# Review of a minibinder against a bacterial DUF1905 domain-containing protein

Target sequence: MAAKQTFQARIVEGRGGGAFVDVPFDVPTVFGSRRQVRVKGTIDGHPFASSIAPMGAGAYLLGLHKATREAIGKSIGDSVDLVIEADITERVVTVPDDLKRALARNAAANKTFENFAYTHRKEYVQWVESAKKPETRQRRIAEAVSRIARGDSFS

Starting binder sequence: DIYRLHRAYLRYRRAYRESDKLSEVQRARRELRREARRQIRRYRRDRELRLALRYFRNLLRAGAYGRLGSAMRGIVEIYRERLRGRRGRRR

Computed backbone of the complex, before any changes:
């Protein structure tokens, strides 16, 4: 059974960025992880997705995206009603055409890339796309394909 | 001090933006992760700074490169306030 959790919480702001609510239950017990956990559900009845992250000393925070806060008309200090469960939805990375073609020319890299976890695929794509100059981008694509063919994750 | 973390972030940002060698990016990221852990331990009793540092590390662990800059600026802002408070407590 998926573990749904229903609770009310107050929105707080961190000066390092972001808005959060405290998670009032034992995340490792409920969701089986002491690391970041993706969640989905509703906030004040509005569908949303976000992540729970550990903050030390057994504390966990649930992030609230700006778009979500705007959609429900709530701000720092306001209370919200939450229903959440673990989000096991498979995430998809949009691969730019030039990287896709380079992977297709190397069967080992292509197979390995498709078997990577979402985060590893996303990191390679982000790094390639962050290049400003075309020649830098092409060199990064070559480096990425070579590393992927060897089974190397980005991190 | 927090400025060590800030310098490690700037080295990672430069490697990420400018290097063609993934090994250089990976090395800078590992150094940044180590420095983030050190600062989290060092400032564990300052709730606001601890939260900002953990948020930064969580972004780093999640590969959320684009959000690291604003998170780092928030950390530096908090730290600067702590330094000003120390100087202002002369009695």
């Amino acid at each position: 059974m998926a573990a749904k959790q229903t609770f009310q919480a107050r929105i707080v702001e961190g000066r390092g960025g972001g808005a959060f609510v405290d998670v009032p239950f034992d995340v490792p017990t409920v969701f089986g992880s002491r690391r970041q956990v993706r969640v989905k559900g509703t906030i004040d009845g509005h569908p949303f997705a976000s992540s729970i992250a550990p903050m030390g000393a057994g504390a966990y925070l649930l992030g609230l995206h700006k778009a979500t806060r705007e959609a429900i008309g709530k701000s720092i200090g306001d209370s919200v009603d939450l229903v959440i469960e673990a989000d096991i939805t498979e995430r998809v990375v949009t691969v730019p055409d030039d990287l896709k073609r380079a992977l297709a020319r190397n069967a080992a890299a292509n197979k390995t890339f498709e078997n990577f976890a979402y985060t590893h695929r996303k990191e390679y794509v982000q790094w390639v796309e962050s290049a400003k100059k075309p020649e830098t981008r092409q060199r990064r694509i070559a480096e990425a394909v070579s590393r992927i063919a060897r089974g190397d994750s980005f991190s | 001090d927090i400025y060590r973390l800030h310098r490690a972030y700037l080295r990672y940002r430069r490697a990420y933006r400018e290097s063609d060698k993934l090994s250089e990016v990976q090395r800078a990221r590992r150094e940044l992760r180590r420095e983030a852990r050190r600062q989290i331990r060092r400032y564990r009793r300052d709730r606001e700074l601890r939260l900002a540092l953990r948020y930064f590390r969580n972004l780093l662990r999640a590969g959320a490169y684009g959000r690291l800059g604003s998170a780092m600026r928030g950390i530096v802002e908090i730290y600067r306030e702590r330094l000003r408070g120390r100087r202002g407590r002369r009695r």

All structures and binding outcomes described here were computed rather than measured.

## Round 1: p.Arg54Tyr

Predicted affinity rose with p.Arg54Tyr, in the binder's third helix. Arginine had hydrogen-bonded to the backbone of target Met55 and rested against Met55 and Gly56. Tyrosine gave up the bond but extended the packing to target Pro54, which suggests that this stretch of strand suits a broad ring better than a flexible, charged chain. The variant became the incumbent, the design on which further mutations were made.

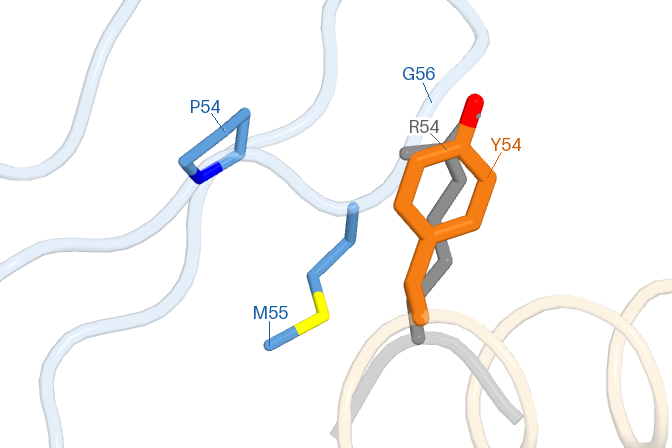
The p.Arg54Tyr site, with the old side chain in gray, the new one in orange, and target Pro54, Met55 and Gly56 in blue. Dashes in these pictures mark polar contacts in a single prediction; a bond that most other predictions lack is treated as absent in the text.

## Round 2: p.Arg17Phe, p.Leu22Phe and p.Ala62Leu

Together, p.Arg17Phe, p.Leu22Phe and p.Ala62Leu underperformed the incumbent by a wide margin in silico. In helix 2, Leu22 had nestled among target Tyr124, Glu143, Arg147 and Phe154. Phenylalanine also reached target Trp127 but lost a backbone hydrogen bond to Glu143. Phe17 in helix 1 lost its backbone bond to target Arg140, while Leu62 in helix 3 settled against target Gln36. Binder Asp20 also lost its salt bridge to target Arg140, so the added bulk may have disturbed the fit nearby.

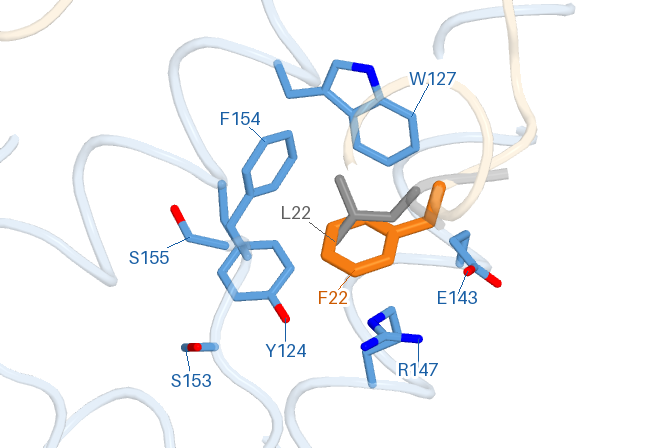
The p.Leu22Phe site among target Tyr124, Trp127, Glu143, Arg147 and Phe154.

## Round 3: p.Ile78Leu

Computed binding was essentially unchanged by p.Ile78Leu in helix 4. Either isomer lay against target Arg15, so the position of the branch seemed to matter little. Binder Glu48 lost its salt bridge to that arginine without evident cost. The incumbent kept isoleucine.

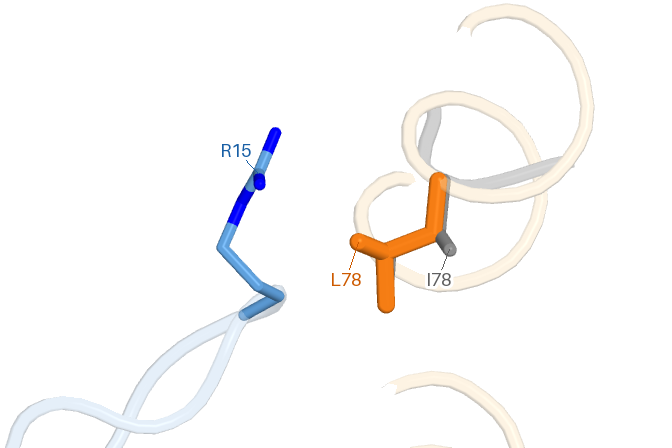
The p.Ile78Leu mutation beside target Arg15.

## Round 4: p.Arg29Tyr

In helix 2, p.Arg29Tyr was computed to be about neutral and was not adopted. Tyrosine kept the contact with target Ser155 but gave up the salt bridge to target Glu123, while the backbone of binder Ala62 gained a hydrogen bond to target Lys122. Either the bridge contributed little or the new bond offset its loss.

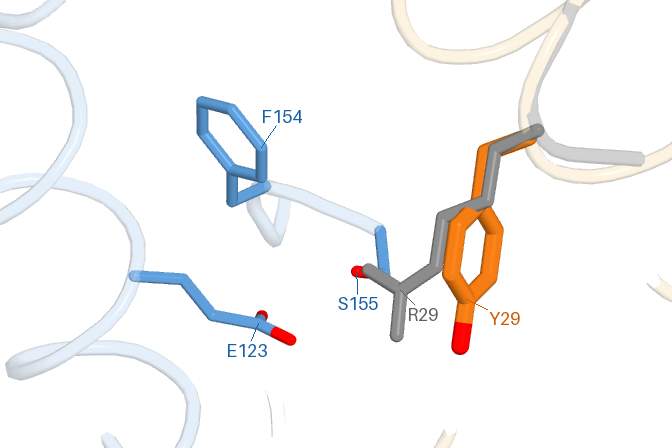
The p.Arg29Tyr mutation near target Glu123, Phe154 and Ser155.

## Round 5: p.Arg29Lys, p.Tyr54Arg and p.Ile78Leu

With p.Arg29Lys, p.Tyr54Arg and p.Ile78Leu, computed binding went down. Lys29 preserved the salt bridge to target Glu123, and Leu78 had been neutral alone. The restored Arg54 regained its bond to the backbone of target Met55 but no longer covered Pro54 or Gly56. Given round 1, this reversal was the likeliest cause.

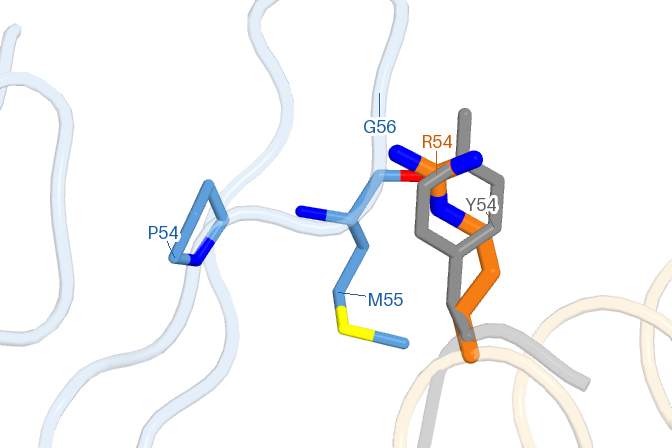
The p.Tyr54Arg mutation over target Pro54, Met55 and Gly56.

## Round 6: p.Leu22Val, p.Val25Thr and p.Glu81Asp

A variant carrying p.Leu22Val, p.Val25Thr and p.Glu81Asp was less likely to bind, by the model. The shorter Val22 touched target Trp127 but stopped packing against Tyr124 and Glu143. One turn along helix 2, Thr25 lost contact with target Trp127, whereas Asp81 in helix 4 still paired with target Arg15. Poorer nonpolar coverage of the target's aromatic patch is a plausible explanation, though none of these mutations was tested alone.

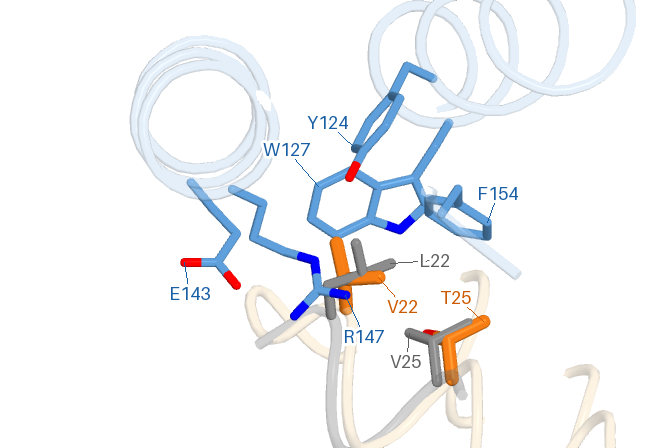
The p.Leu22Val and p.Val25Thr mutations facing target Tyr124, Trp127, Glu143, Arg147 and Phe154.

## Round 7: p.Glu18Tyr

Predicted affinity held steady with p.Glu18Tyr in helix 1. Both side chains only grazed target Arg140, as expected of a peripheral position. A new salt bridge between binder Glu77 and target Arg15 brought no net benefit, and the incumbent stayed.

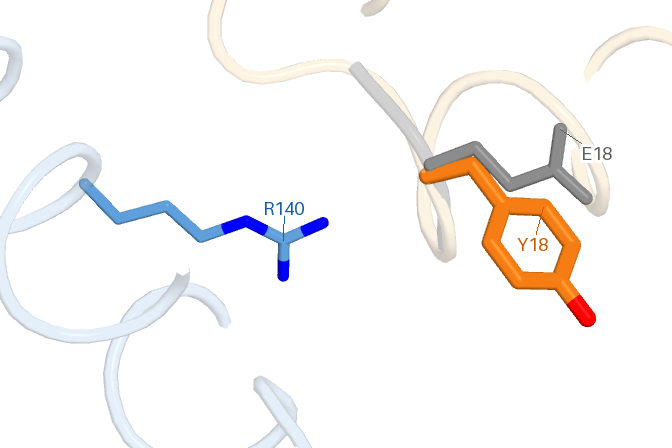
The p.Glu18Tyr mutation near target Arg140.

## Round 8: p.Gln26Glu

The helix 2 mutation p.Gln26Glu was computed to be unfavorable. Glutamine had hydrogen-bonded to target Arg147 and to the backbone of target Phe154, and had packed against that phenylalanine. Glutamate formed a salt bridge with Arg147 and lay against target Ser155, but lost its hold on Phe154. A carboxylate cannot donate a hydrogen bond as an amide can, so the backbone bond may have been worth more than the charge pair.

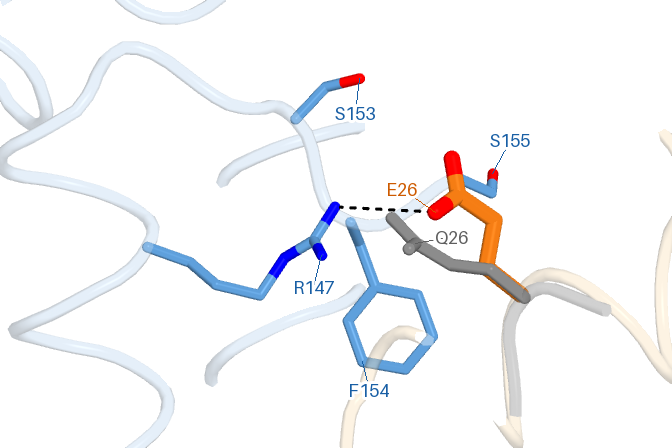
The p.Gln26Glu mutation beside target Arg147, Ser153, Phe154 and Ser155.

## Round 9: p.Ser19Trp, p.Arg29Ser, p.Arg50Asn and p.Arg67Leu

Combining p.Ser19Trp, p.Arg29Ser, p.Arg50Asn and p.Arg67Leu made predicted affinity fall steeply. In the incumbent, loop residue Ser19 had bonded through its backbone to target Arg140, Arg29 had paired with target Glu123, and Arg50 in helix 3 had bonded to the backbone of target Met55. Arg67 in helix 4 had made no lasting contact. The variant could not be placed reliably on the target, so the contacts could not identify a cause.

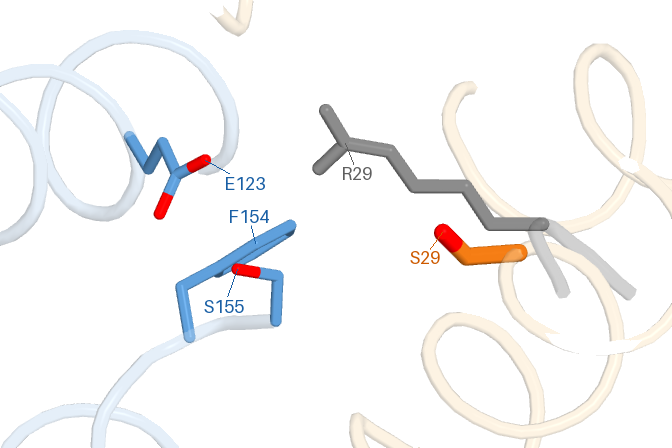
The p.Arg29Ser site with target Glu123, Phe154 and Ser155.

## Round 10: p.Ser19Ala, p.Leu22Gln, p.Tyr65Phe and p.Glu77Asp

The set of p.Ser19Ala, p.Leu22Gln, p.Tyr65Phe and p.Glu77Asp left the design far less likely to bind, by the model. Again no trustworthy arrangement of the complex emerged. Binder Tyr65 and Glu77 had only brushed the target, and Ser19 had bonded through its backbone, which alanine shares. Suspicion therefore fell on placing polar Gln22 against the target's aromatic patch, although this remains an inference.

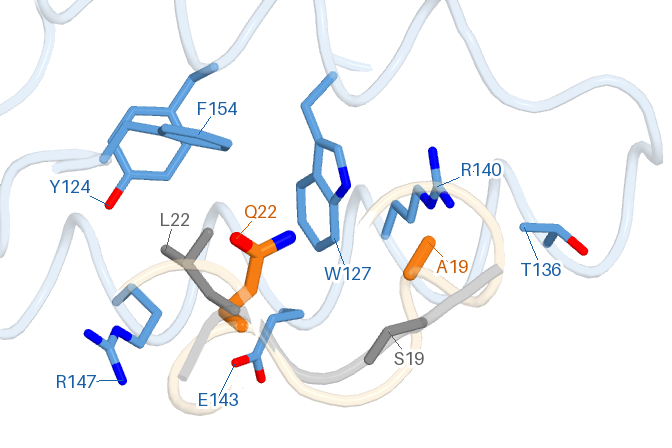
The p.Leu22Gln and p.Ser19Ala mutations, with the variant laid onto the earlier design's pose, near target Tyr124, Trp127, Arg140 and Phe154.

## Round 11: p.Gln26Arg, p.Leu51Tyr, p.Ala62Asn and p.Tyr65Ile

The design with p.Gln26Arg, p.Leu51Tyr, p.Ala62Asn and p.Tyr65Ile outperformed the incumbent in silico and replaced it. Arg26 hydrogen-bonded to the backbone of target Ser153 and Phe154, despite the like charge of nearby target Arg147. In helix 3, Tyr51 spread across target Met55, Ala59 and Leu61, where leucine had reached only Met55, and Asn62 gained a hydrogen bond to target Gln36. Ile65 had no consistent partner.

Broader packing and new polar contacts apparently outweighed losses elsewhere, including the contact of binder Tyr55 with target Phe20. No single mutation could be credited.

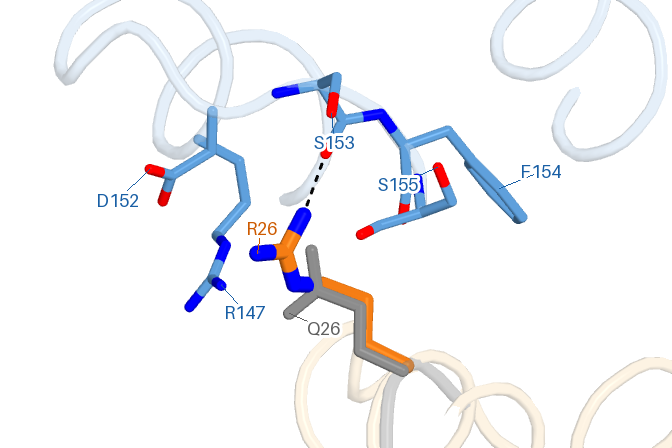
The p.Gln26Arg mutation beside target Arg147 and Asp152 through Ser155.

## Round 12: p.Glu18Met, p.Val25Ile and p.Tyr54His

After p.Glu18Met, p.Val25Ile and p.Tyr54His, computed binding went down sharply. Met18 remained peripheral, Ile25 touched target Trp127 as well as Phe154, and His54 still lay on target Met55 and Gly56. Nearby, binder Arg50 lost its bond to the backbone of target Met55, and binder Tyr51 parted from target Leu61. Other contacts formed, however, and the size of the drop was not well explained.

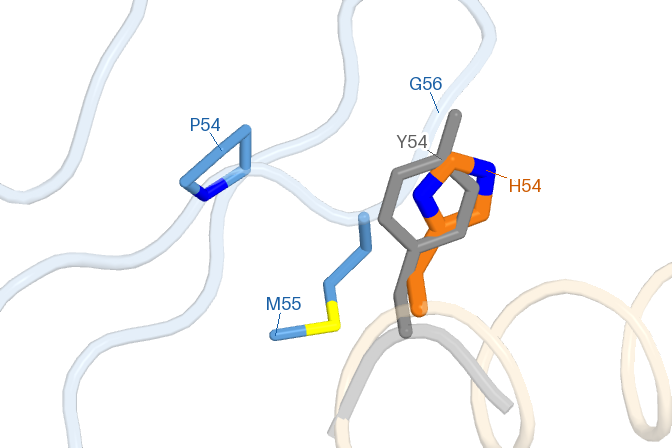
The p.Tyr54His mutation over target Pro54, Met55 and Gly56.

## Round 13: p.Tyr55Asp

On its own, p.Tyr55Asp in helix 3 was computed to be strongly unfavorable. Tyrosine had only skimmed target Gly16, Gly17, Gly18 and Met55 in this incumbent, and aspartate made no stable contact. Such light contacts hardly account for the result. The ring may have shielded the glycine-rich surface or supported the binder's fold, whereas aspartate is costly to bury and a poor helix former.

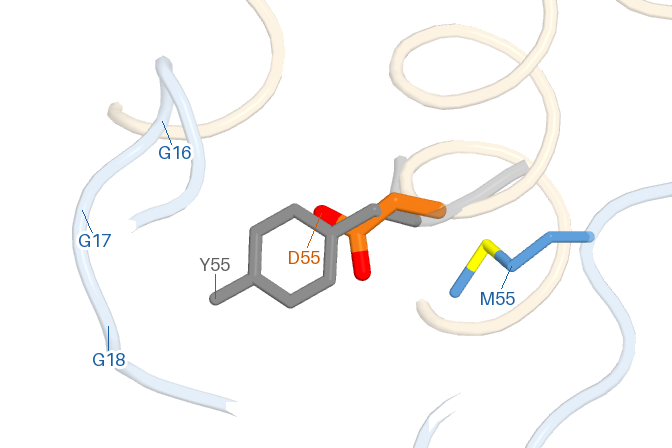
The p.Tyr55Asp mutation near target Gly16, Gly17, Gly18 and Met55.

## Round 14: p.Tyr16Thr, p.Arg47His and p.Tyr54Met

The combination of p.Tyr16Thr, p.Arg47His and p.Tyr54Met underperformed heavily in silico, and the binder shifted on the target. In helix 1, Thr16 lost the ring's packing against target Trp127 and Phe154. In helix 3, Met54 touched target Pro54 in place of Met55 and Gly56, and His47 traded a salt bridge with target Asp22 for contacts around Arg15 and Phe20. Binder Arg17 and Asp20 both let go of target Arg140. The new contacts seemingly could not make up for the loosening around helix 1.

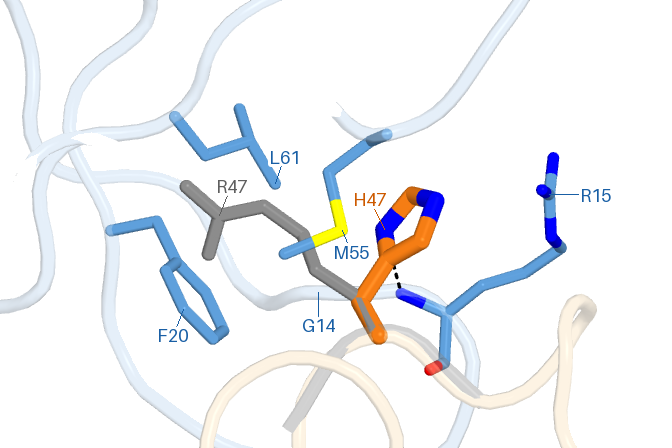
The p.Arg47His mutation, with the old binder laid onto the new pose, among target Gly14, Arg15, Phe20, Met55 and Leu61.

## Round 15: p.Ser23Asp, p.Gly63Ala and p.Ser70Arg

With p.Ser23Asp, p.Gly63Ala and p.Ser70Arg, computed binding went up, and all three entered the incumbent. Asp23 in helix 2 turned a glancing contact into a salt bridge with target Arg147. In the loop after helix 3, Ala63 packed against target Lys122 and Glu123 and bonded through its backbone to Gln126. Arg70 in helix 4 exchanged serine's bond to the backbone of target Gly16 for packing along Gly16 and Gly17 and a salt bridge with Glu13. Both charge matching and closer packing may have helped, but their shares were not separated.

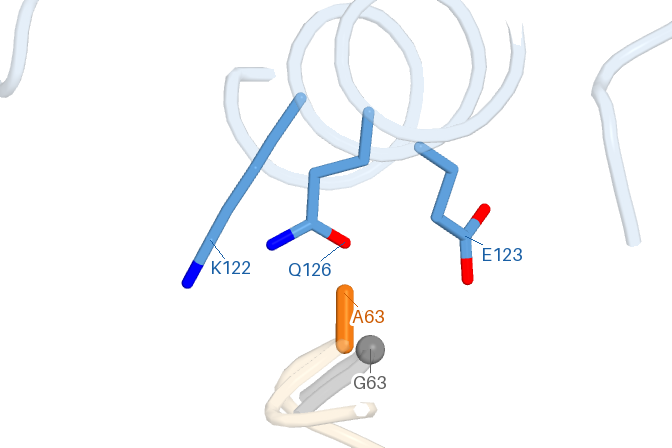
The p.Gly63Ala mutation beside target Lys122, Glu123 and Gln126.

## Round 16: p.Asp20Thr, p.Tyr51Ser and p.Arg70Met

When p.Asp20Thr, p.Tyr51Ser and p.Arg70Met were introduced, predicted affinity fell. Thr20, in the loop after helix 1, could not keep the salt bridges to target Arg139 and Arg140. The small Ser51 lost target Ala59 and Leu61 and scarcely reached Met55. Met70 still covered the target glycines but had no charge to pair with Glu13. Any of these losses could have contributed.

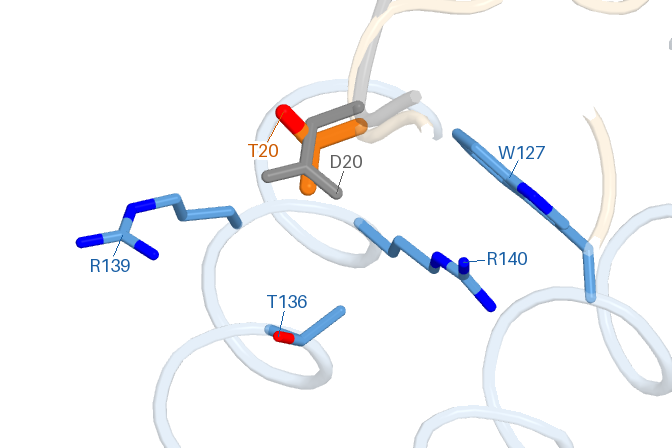
The p.Asp20Thr mutation near target Trp127, Thr136, Arg139 and Arg140.

## Round 17: p.Arg17Ser, p.Leu22Phe, p.Glu48Ile and p.Tyr54Leu

As a group, p.Arg17Ser, p.Leu22Phe, p.Glu48Ile and p.Tyr54Leu were computed to be highly unfavorable. Ser17 kept the backbone bond to target Arg140. As in round 2, Phe22 touched more of the target but lost the backbone bond to Glu143, hinting that the ring was too large. Ile48 in helix 3 dropped the salt bridge to target Arg15, and Leu54 retained only target Met55. Binder Tyr16 also lost its packing against target Phe154, so the harm may have had several sources.

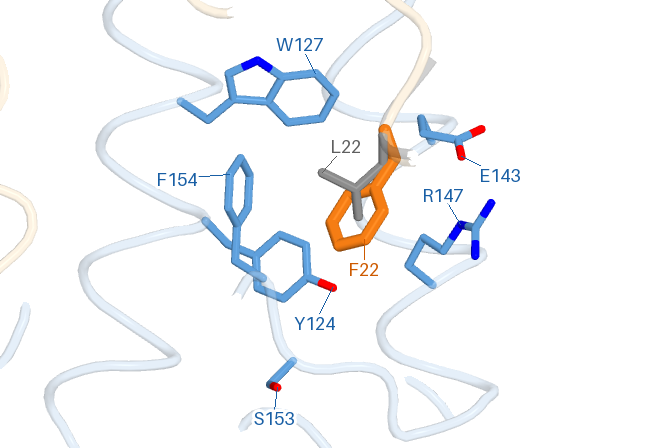
The p.Leu22Phe mutation among target Tyr124, Trp127, Glu143, Arg147, Ser153 and Phe154.

## The resulting design

The incumbent from round 15 was the best overall. It far outperformed the starting binder in silico, and its interface was predicted with confidence. It carried p.Ser23Asp, p.Gln26Arg, p.Leu51Tyr, p.Arg54Tyr, p.Ala62Asn, p.Gly63Ala, p.Tyr65Ile and p.Ser70Arg.

Final binder sequence: DIYRLHRAYLRYRRAYRESDKLDEVRRARRELRREARRQIRRYRRDRELRYALYYFRNLLRNAAIGRLGRAMRGIVEIYRERLRGRRGRRR

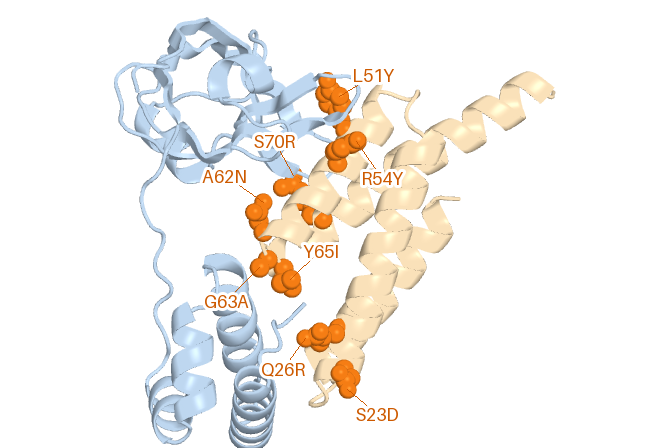
The whole final complex, with the target in pale blue, the binder in pale orange, and side chains that differ from the start as orange spheres.

## What this target wants from a binder

On the target's helical side, the predictions favored binder Tyr16, Leu22 and Val25 over the aromatic patch of Tyr124, Trp127 and Phe154. Around it they favored acidic side chains at binder positions 20 and 23, facing target Arg139, Arg140 and Arg147, and a hydrogen-bond donor at position 26 for the target backbone near Phe154.

On the strand side, they favored tyrosines at binder positions 51, 54 and 55, covering the surface around target Met55 and Phe20. Single mutations supported the choices at 54 and 55. Support for a polar Asn62, a small Ala63 and a positive Arg70 facing target Glu13 came only from combinations.

By the model, acidic residues at binder positions 26 and 55 and arginine at 54 are best avoided. Every replacement of binder Tyr16, Leu22 or Tyr54 also appeared in a design with lower predicted affinity, though always alongside other mutations. Binder positions 18, 29 and 78 tolerated the single changes tried, and an added salt bridge did not by itself guarantee better computed binding.